The binder covers a surface of strands, loops and short helices on a ricin B lectin domain-containing protein from an unclassified Streptomyces, where aromatic side chains lie among charged and polar ones. It is an antibody Fv, with one heavy and one light variable domain.

Target sequence: MFMRRAFSALLVSCSVFALSATTAPAATAAPVSVPSAESAVALSISPGSGVIQIRNRSGKCLEVENSSTANGAQAQQWDCNGQAGSYWYLEYAFGNNFEVRIVNSRSGKCLDVSNSSTADGARVQQWSCANVGGQRWHVMNTSGATHVIRNVSSDKYLEIENSSTANGANAQIWRQLYQSGMYWH

Starting design: VH: EVQLLESGPELVRLGASVKVSCKASGYTFNFDDIYWVKQSHGKSLEWIGYINPDSRKASYNQKFKGKATLTVDKSSSTAFMHLNSLTSEDSAVYYCARVEFDPDSDQLQGYWGQGTSVTVSS VL: DIVMTQAAPSVPVTPGESVSISCRSSKSLLQKNRPIQLYWFLQRPGQSPQLLIYRASNRASGVPDRFSGSGSGTAFTLRISKVEAEDVGVYYCMQALQESYTFGGGTKLDVK

Predicted complex (target, then binder):
Amino acid sequence: MFMRRAFSALLVSCSVFALSATTAPAATAAPVSVPSAESAVALSISPGSGVIQIRNRSGKCLEVENSSTANGAQAQQWDCNGQAGSYWYLEYAFGNNFEVRIVNSRSGKCLDVSNSSTADGARVQQWSCANVGGQRWHVMNTSGATHVIRNVSSDKYLEIENSSTANGANAQIWRQLYQSGMYWH
Amino acid sequence: EVQLLESGPELVRLGASVKVSCKASGYTFNFDDIYWVKQSHGKSLEWIGYINPDSRKASYNQKFKGKATLTVDKSSSTAFMHLNSLTSEDSAVYYCARVEFDPDSDQLQGYWGQGTSVTVSS
Amino acid sequence: DIVMTQAAPSVPVTPGESVSISCRSSKSLLQKNRPIQLYWFLQRPGQSPQLLIYRASNRASGVPDRFSGSGSGTAFTLRISKVEAEDVGVYYCMQALQESYTFGGGTKLDVK
């Protein structure tokens, strides 16, 4: 017996490899299978993870359009090609151990809900870091390495519009509808 | 195994209050909303609202604002619905529910409590 | 509020036959490039509701293939092919396009 209460729902993709360590693929080396026993704990969207990429369930990376350093530049998803605007770090900045800023490594600016809006579909951009509601995020692990990222002031979730898998699909906030575009790793 | 266990039947007087509990087990009681639904005898379902256990913020059907108050206690993994100023129209079965979504398989499951019967007597 | 209407309060059916249950919304449930927020539930006698269909056409986990959902805009259909005796109960549609979410009045499937 299962019971359901469904709103439109979406997905959690698996592990996130947001590794700040250098890649050291030995050329020609015989492949040594390194156990990934640490995968669940090491794959975290958190202040302790250093500079990371934040991957949507689509497999694409959260980025600032064109790796812009400007205030108001759109946050979106794009193939994880190592572009400078796709690297972020998290820091506690609000006097507690769960609210974070999500800072773009290239620009030094913060992931920001435009005008600190609380509306479904509110635009997400980068903006100079400030103590405003649109920049206060709570990252929660749901299972495995999968996370949801909630804007604390609006109680709404960072998502990729329409759960799109396309490059250039915009980031926005929306109420919890359990759609694939709201899951990050 | 995921379970939602509601409190037992309530017989209450006109004008009194009642508090229904919904204890969650088998998963982490944190980010998933808990939904509350009313079903008057022989009638359709009505959405009351939901509450997020982490933020403790609730959203209500406008019809139930002022009638229902939703709260959570994370330490006991329990959601609560408080109904005030009871009238005969409040006699119903009340359900709590939760959605589980697996984004890897794109599959959705629902879990419902067994229902709590509230009977308002004069 | 969006009113959800199930015009037939009851539908008789013989096991092995197919049946369709209709649901209409007072306003279109279409959103640009978003899944339709229309859901179907079954409540068997004495039981809690269970989800059958989410986002208009997706079967919930464990729901048999004989259940299917279709429709768009303001008109939606739940189809049950080859009805079985265990399919008895009341079927409800629900919209989640906007809060407050609303259910249809229910359609009882009366299986002989």

Every structure and binding outcome here comes from computation, not experiment. Numbering is sequential along each chain rather than by an antibody scheme. Binder residues are marked heavy or light, and unmarked residues belong to the target.

## Mutant 1

The binder is altered by heavy Arg98→Glu and heavy Asp104→Thr, both in CDR-H3. Its predicted grip is thereby loosened. Beforehand, heavy Arg98 has no lasting target contact and heavy Asp104 only grazes Arg57. The mutant cannot be placed reliably, so contacts offer no explanation. The starting sequence remains the working design.

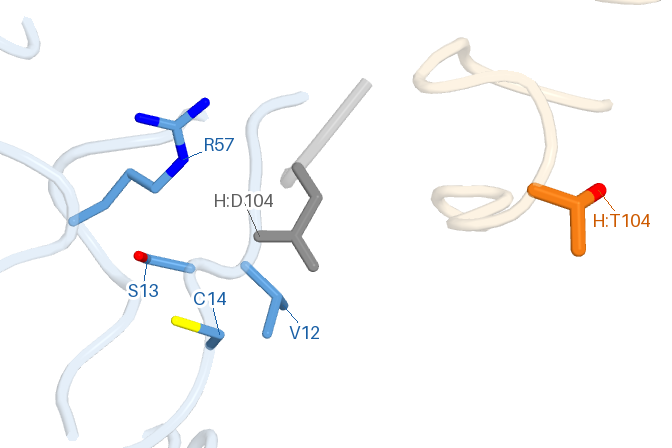
Heavy Asp104→Thr overlaid on the earlier pose near Arg57, with the old side chain gray, the new one orange and target residues blue. Dashes in these pictures mark polar contacts in a single prediction; some don't hold up in repeat predictions, and the text doesn't count them.

## Mutant 2

Summary for heavy Asp104→Ile, light Leu97→Ile and light Glu99→Gly: a neutral change in predicted binding. In a shifted pose, the heavy Ile104 backbone hydrogen-bonds to Arg57, while light position 97 loses its backbone bond to Arg175. Light position 99 stays marginal. Gains and losses may cancel, and nothing is kept.

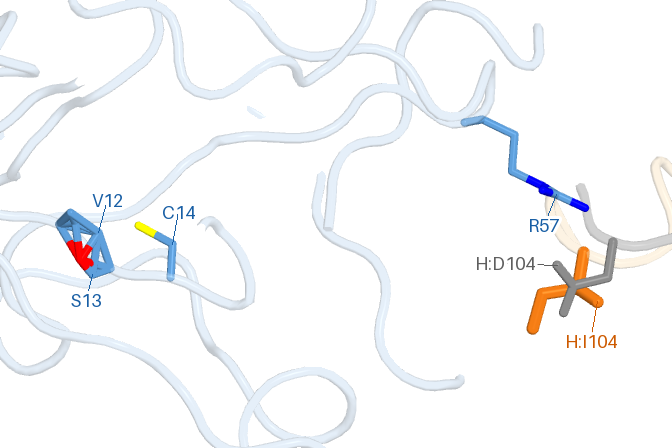
Heavy Asp104→Ile with Val12, Ser13, Cys14 and Arg57.

## Mutant 3

The heavy Phe101→Tyr mutant looks like an improvement in the model. This CDR-H3 ring still rests against Tyr178 and Tyr183, but now also meets Gln179 and Ser180 and hydrogen-bonds to the Ser180 backbone. The added hydroxyl plausibly anchors the ring without sacrificing aromatic packing. As the pose adjusts, heavy Asp32 engages Tyr178 and light Arg55 reaches Gln179. This becomes the working design.

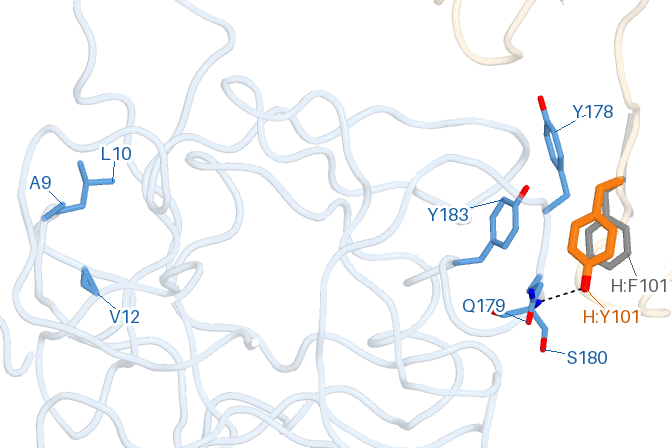
Heavy Phe101→Tyr with Tyr178, Gln179, Ser180 and Tyr183.

## Mutant 4

Light Asn33→Glu alters CDR-L1, and the modelled grip loosens. A backbone bond to Asn162 remains, but the asparagine's hydrogen bond to Gln172 disappears, as do the heavy Asp32 contacts with Tyr178. Glutamate's side chain cannot donate a hydrogen bond as the amide can, which may matter in this version of the loop. The working design stands.

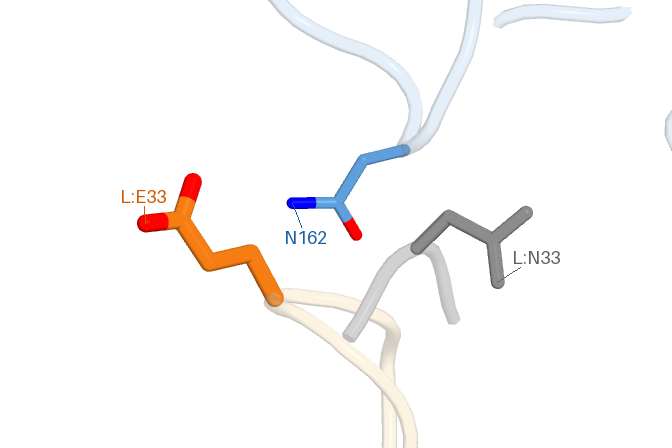
Light Asn33→Glu near Asn162, with the old binder overlaid on the new pose.

## Mutant 5

Summary for light Tyr39→Val and light Leu97→Phe: a predicted setback. Light position 97 keeps its backbone bond to Arg175, while light position 39 loses a faint contact with Leu177. The pose moves, and CDR-H1 loses bonds to Gln176 and Tyr178, suggesting an indirect cost. Neither replacement is kept.

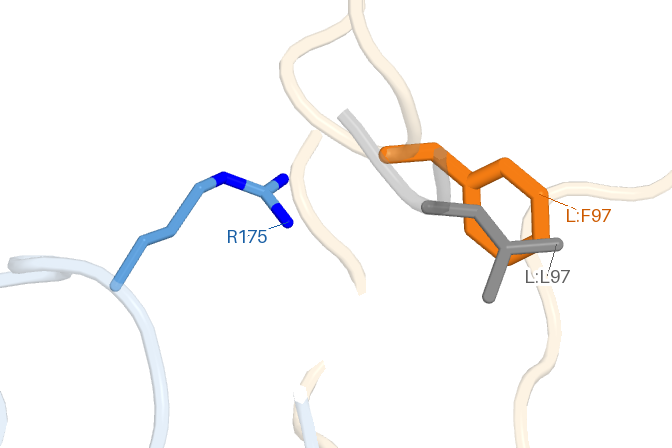
Light Leu97→Phe with Arg175.

## Mutant 6

Honestly, the light Arg55→Ser mutant looks like a large step backward in predicted binding. The CDR-L2 arginine hydrogen-bonds to the Tyr178 backbone and lies against Gln179. Serine is probably too short for either role, though the mutant gives no dependable pose to confirm this. The arginine stays.

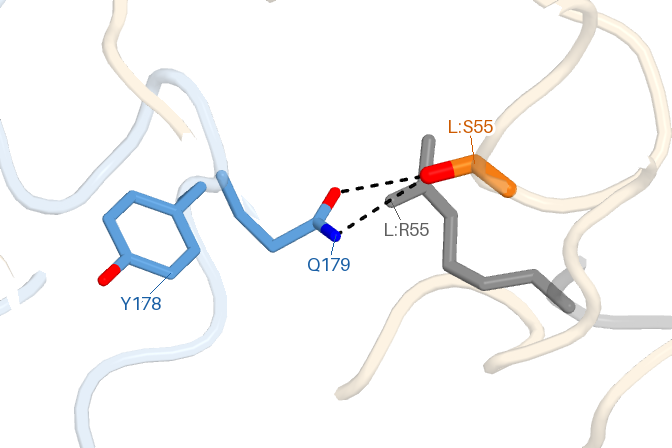
Light Arg55→Ser with Tyr178 and Gln179.

## Mutant 7

The binder is altered by heavy Pro103→Ile, light Leu97→Arg and light Tyr101→His. Its computed grip stays about as it was. Heavy Ile103 retains Tyr183 and adds packing and a backbone bond with Arg57. However, both replaced CDR-L3 positions lose their hydrogen bonds to Arg175. This apparently even trade is not carried forward.

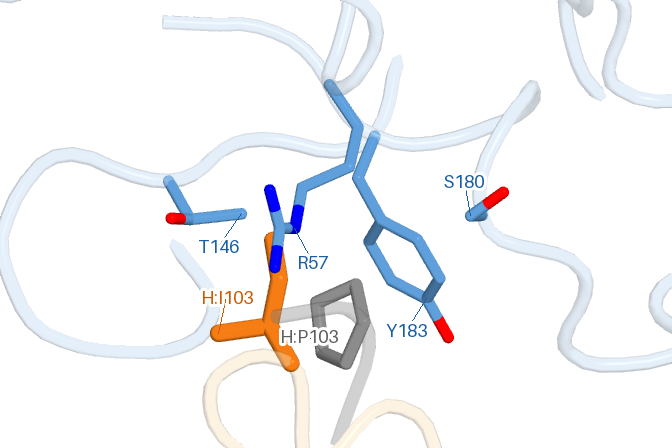
Heavy Pro103→Ile with Arg57, Thr146, Ser180 and Tyr183.

## Mutant 8

Summary for light Gln31→His, light Asn33→Glu and light Pro35→Asn: a predicted improvement. Light His31 sits against Trp174, as the glutamine does. Light Asn35 adds hydrogen bonds with Asn162, and in the shifted pose light Gln37 bonds to Gln179. Light Glu33, unfavorable alone, makes a backbone bond to Gln172 but lies near the similarly charged Glu161.

Asparagine offers hydrogen-bond donors that proline lacks, which may outweigh that repulsion, although its effect is not isolated. All three replacements enter the working design.

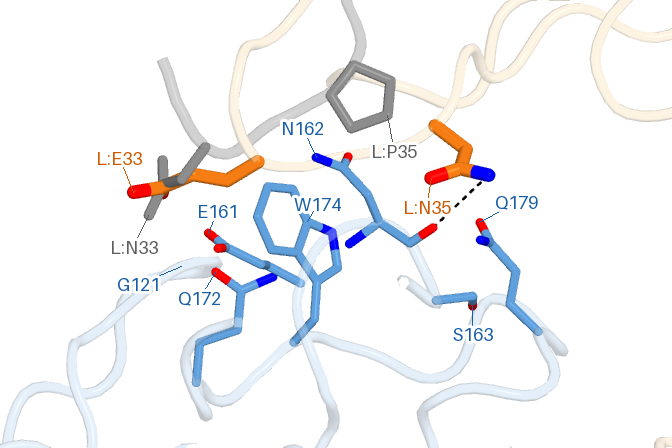
Light Asn33→Glu and light Pro35→Asn with Glu161, Asn162, Gln172, Trp174 and Gln179.

## Mutant 9

The heavy Asp33→His mutant looks like a gain in modelled binding. This CDR-H1 position keeps its hydrogen bond to Gln176 and now packs against it too, while giving up a backbone bond to Tyr178. Nearby, heavy Phe31 gains Val148 and Tyr157, and heavy Asn30 reaches Met140. The ring may seat the loop more snugly, despite a lost bond between heavy Asn52 and Arg150. The histidine is kept.

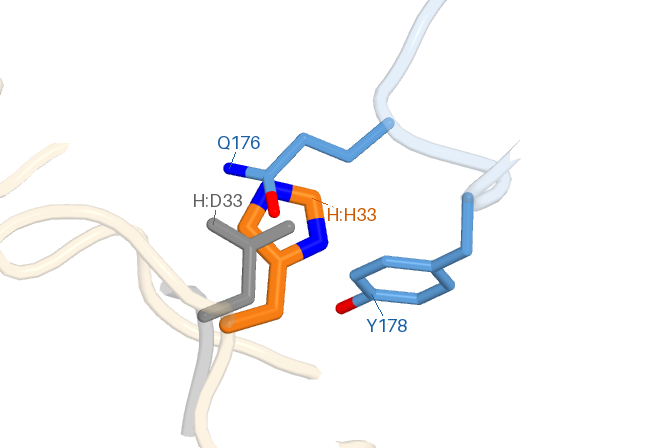
Heavy Asp33→His with Gln176 and Tyr178.

## Mutant 10

Light Glu33→Asp and light Arg34→Ser alter CDR-L1, and the predicted grip loosens sharply. The arginine forms a salt bridge with Glu159 and stretches across Trp174, Leu177 and Gln179, whereas serine merely brushes Asn162. Light Asp33 also brings negative charge close to Glu159. Lost packing and a switch from attraction to repulsion probably both contribute. The pair is dropped.

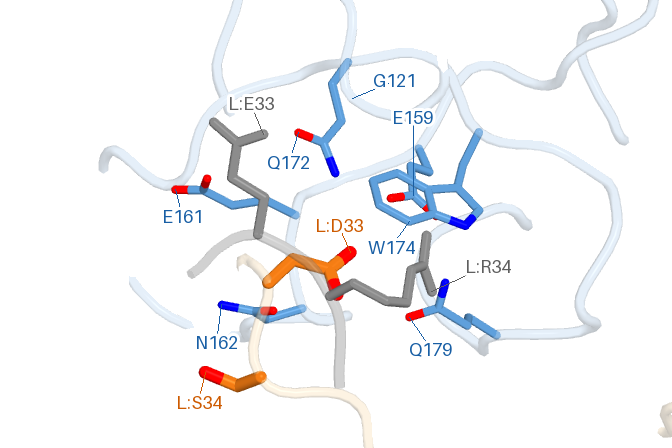
Light Glu33→Asp and light Arg34→Ser with Glu159, Asn162, Trp174 and Gln179.

## Mutant 11

Summary for heavy Tyr50→Ile and light Ser61→Asn: a computed setback. Heavy Tyr50 only skims Arg175, and neither new residue steadily touches the target, so direct contacts explain little. The pose shifts, and heavy Tyr35 loses its hold on Tyr178. The working design is unchanged.

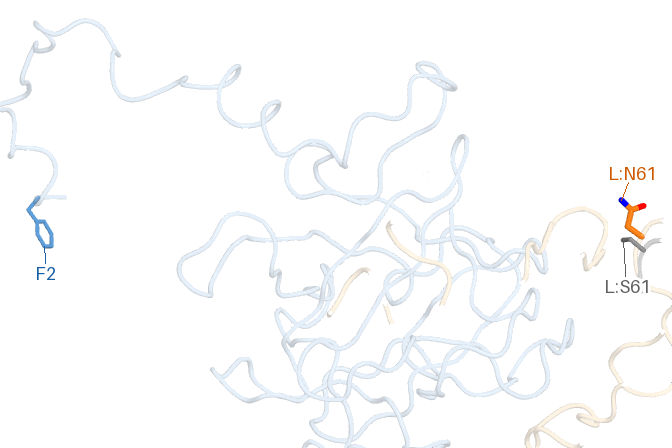
Light Ser61→Asn with Phe2.

## Mutant 12

The mutant with heavy Phe31→Met, heavy Asp106→Ser and light Glu99→Ser looks like a major step backward in the model. Heavy Phe31 spans Met140, Thr142, Val148, Tyr157, Gln176 and Met182, but methionine reaches only the stretch from Met140 to Thr142. Heavy position 106 remains peripheral, and light Ser99 still meets Arg175. Losing the broad ring is the likeliest cause, though it is not tested alone. All three are discarded.

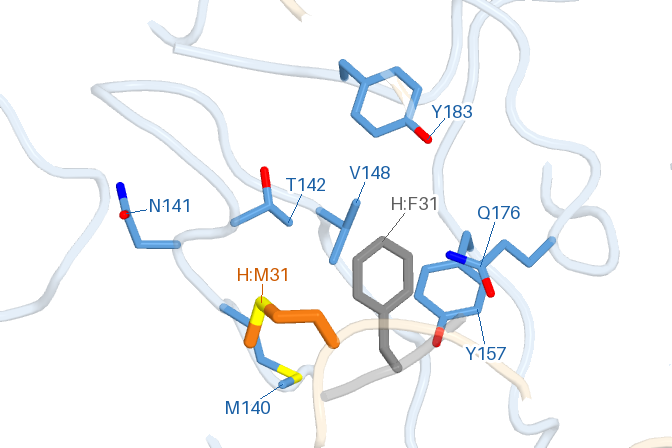
Heavy Phe31→Met with Met140, Thr142, Val148, Tyr157 and Gln176.

## Mutant 13

The binder is altered by heavy Asp32→Asn and light Gln37→Glu. Its predicted grip is thereby tightened. Neutral heavy Asn32 settles against Tyr178, which the aspartate hardly reaches. Light Glu37 stays on Leu177 but loses the bond to Gln179. With the pose shifted, light Arg55 bonds to the Leu177 backbone, while heavy Tyr101 loses its Ser180 bond. These mixed changes only partly explain the gain. Both replacements are carried forward.

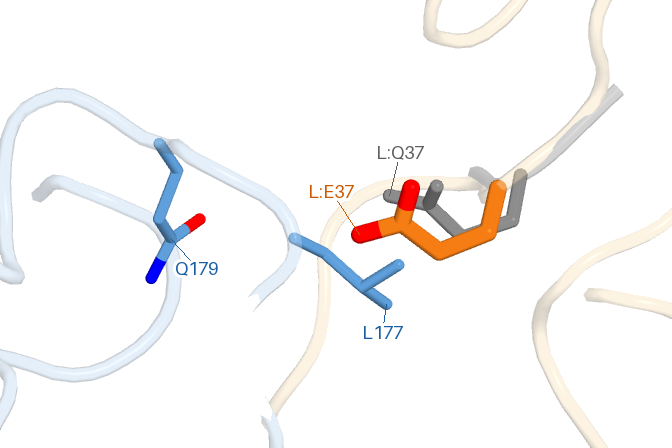
Light Gln37→Glu with Leu177 and Gln179.

## Mutant 14

Summary for heavy Asp54→Lys and light Glu33→Leu: a setback in expected binding. Reversing the CDR-H2 charge removes a salt bridge with Arg150 and a hydrogen bond to His138, leaving only packing against Met140. Light Leu33 keeps the backbone bond to Gln172 and removes the like charge near Glu161, but this apparently fails to compensate. Neither is kept.

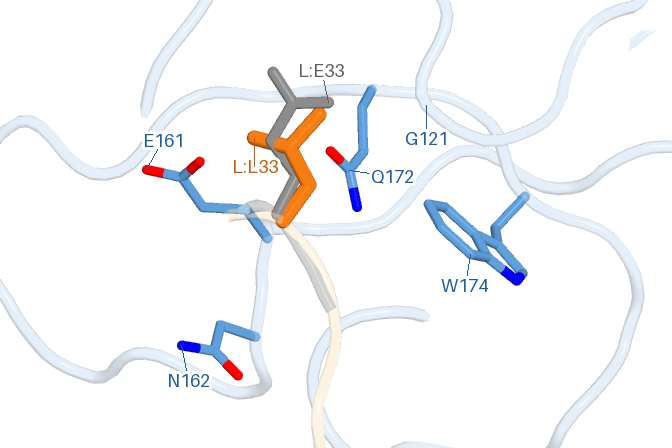
Light Glu33→Leu with Glu161, Asn162, Gln172 and Trp174.

## The resulting design

The best design overall is mutant 13, predicted to bind far better than the start. It carries heavy Asp32→Asn, Asp33→His and Phe101→Tyr, together with light Gln31→His, Asn33→Glu, Pro35→Asn and Gln37→Glu.

Final sequence: VH: EVQLLESGPELVRLGASVKVSCKASGYTFNFNHIYWVKQSHGKSLEWIGYINPDSRKASYNQKFKGKATLTVDKSSSTAFMHLNSLTSEDSAVYYCARVEYDPDSDQLQGYWGQGTSVTVSS VL: DIVMTQAAPSVPVTPGESVSISCRSSKSLLHKERNIELYWFLQRPGQSPQLLIYRASNRASGVPDRFSGSGSGTAFTLRISKVEAEDVGVYYCMQALQESYTFGGGTKLDVK

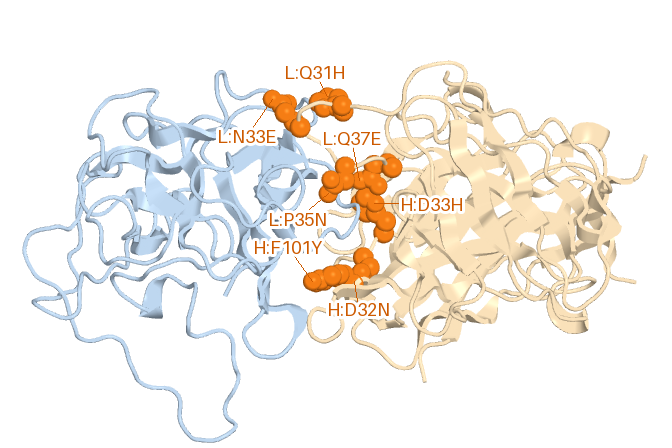
The final complex, with the target pale blue, the binder pale orange and side chains that differ from the start as orange spheres.

On the heavy chain, the predictions favor rings: phenylalanine at 31 over the patch around Met140 and Val148, histidine at 33 against Gln176, and tyrosine at 101 against Tyr178 and Tyr183. They also favor complementary charges, with heavy Asp54 facing Arg150 and light Arg34 facing Glu159. On the light chain, a long hydrogen-bond donor, arginine, suits position 55 beside Gln179. Light Asn35 supplies bonds to Asn162, and CDR-L3 holds Arg175.

Of these preferences, heavy His33, heavy Tyr101 and light Arg55 rest on single replacements, while the others are inferred from combinations. The models argue against shortening either light-chain arginine, removing the heavy Phe31 ring or placing positive charge opposite Arg150. They also suggest caution with heavy Tyr50 and light Tyr39, which may support the interface while scarcely touching the target.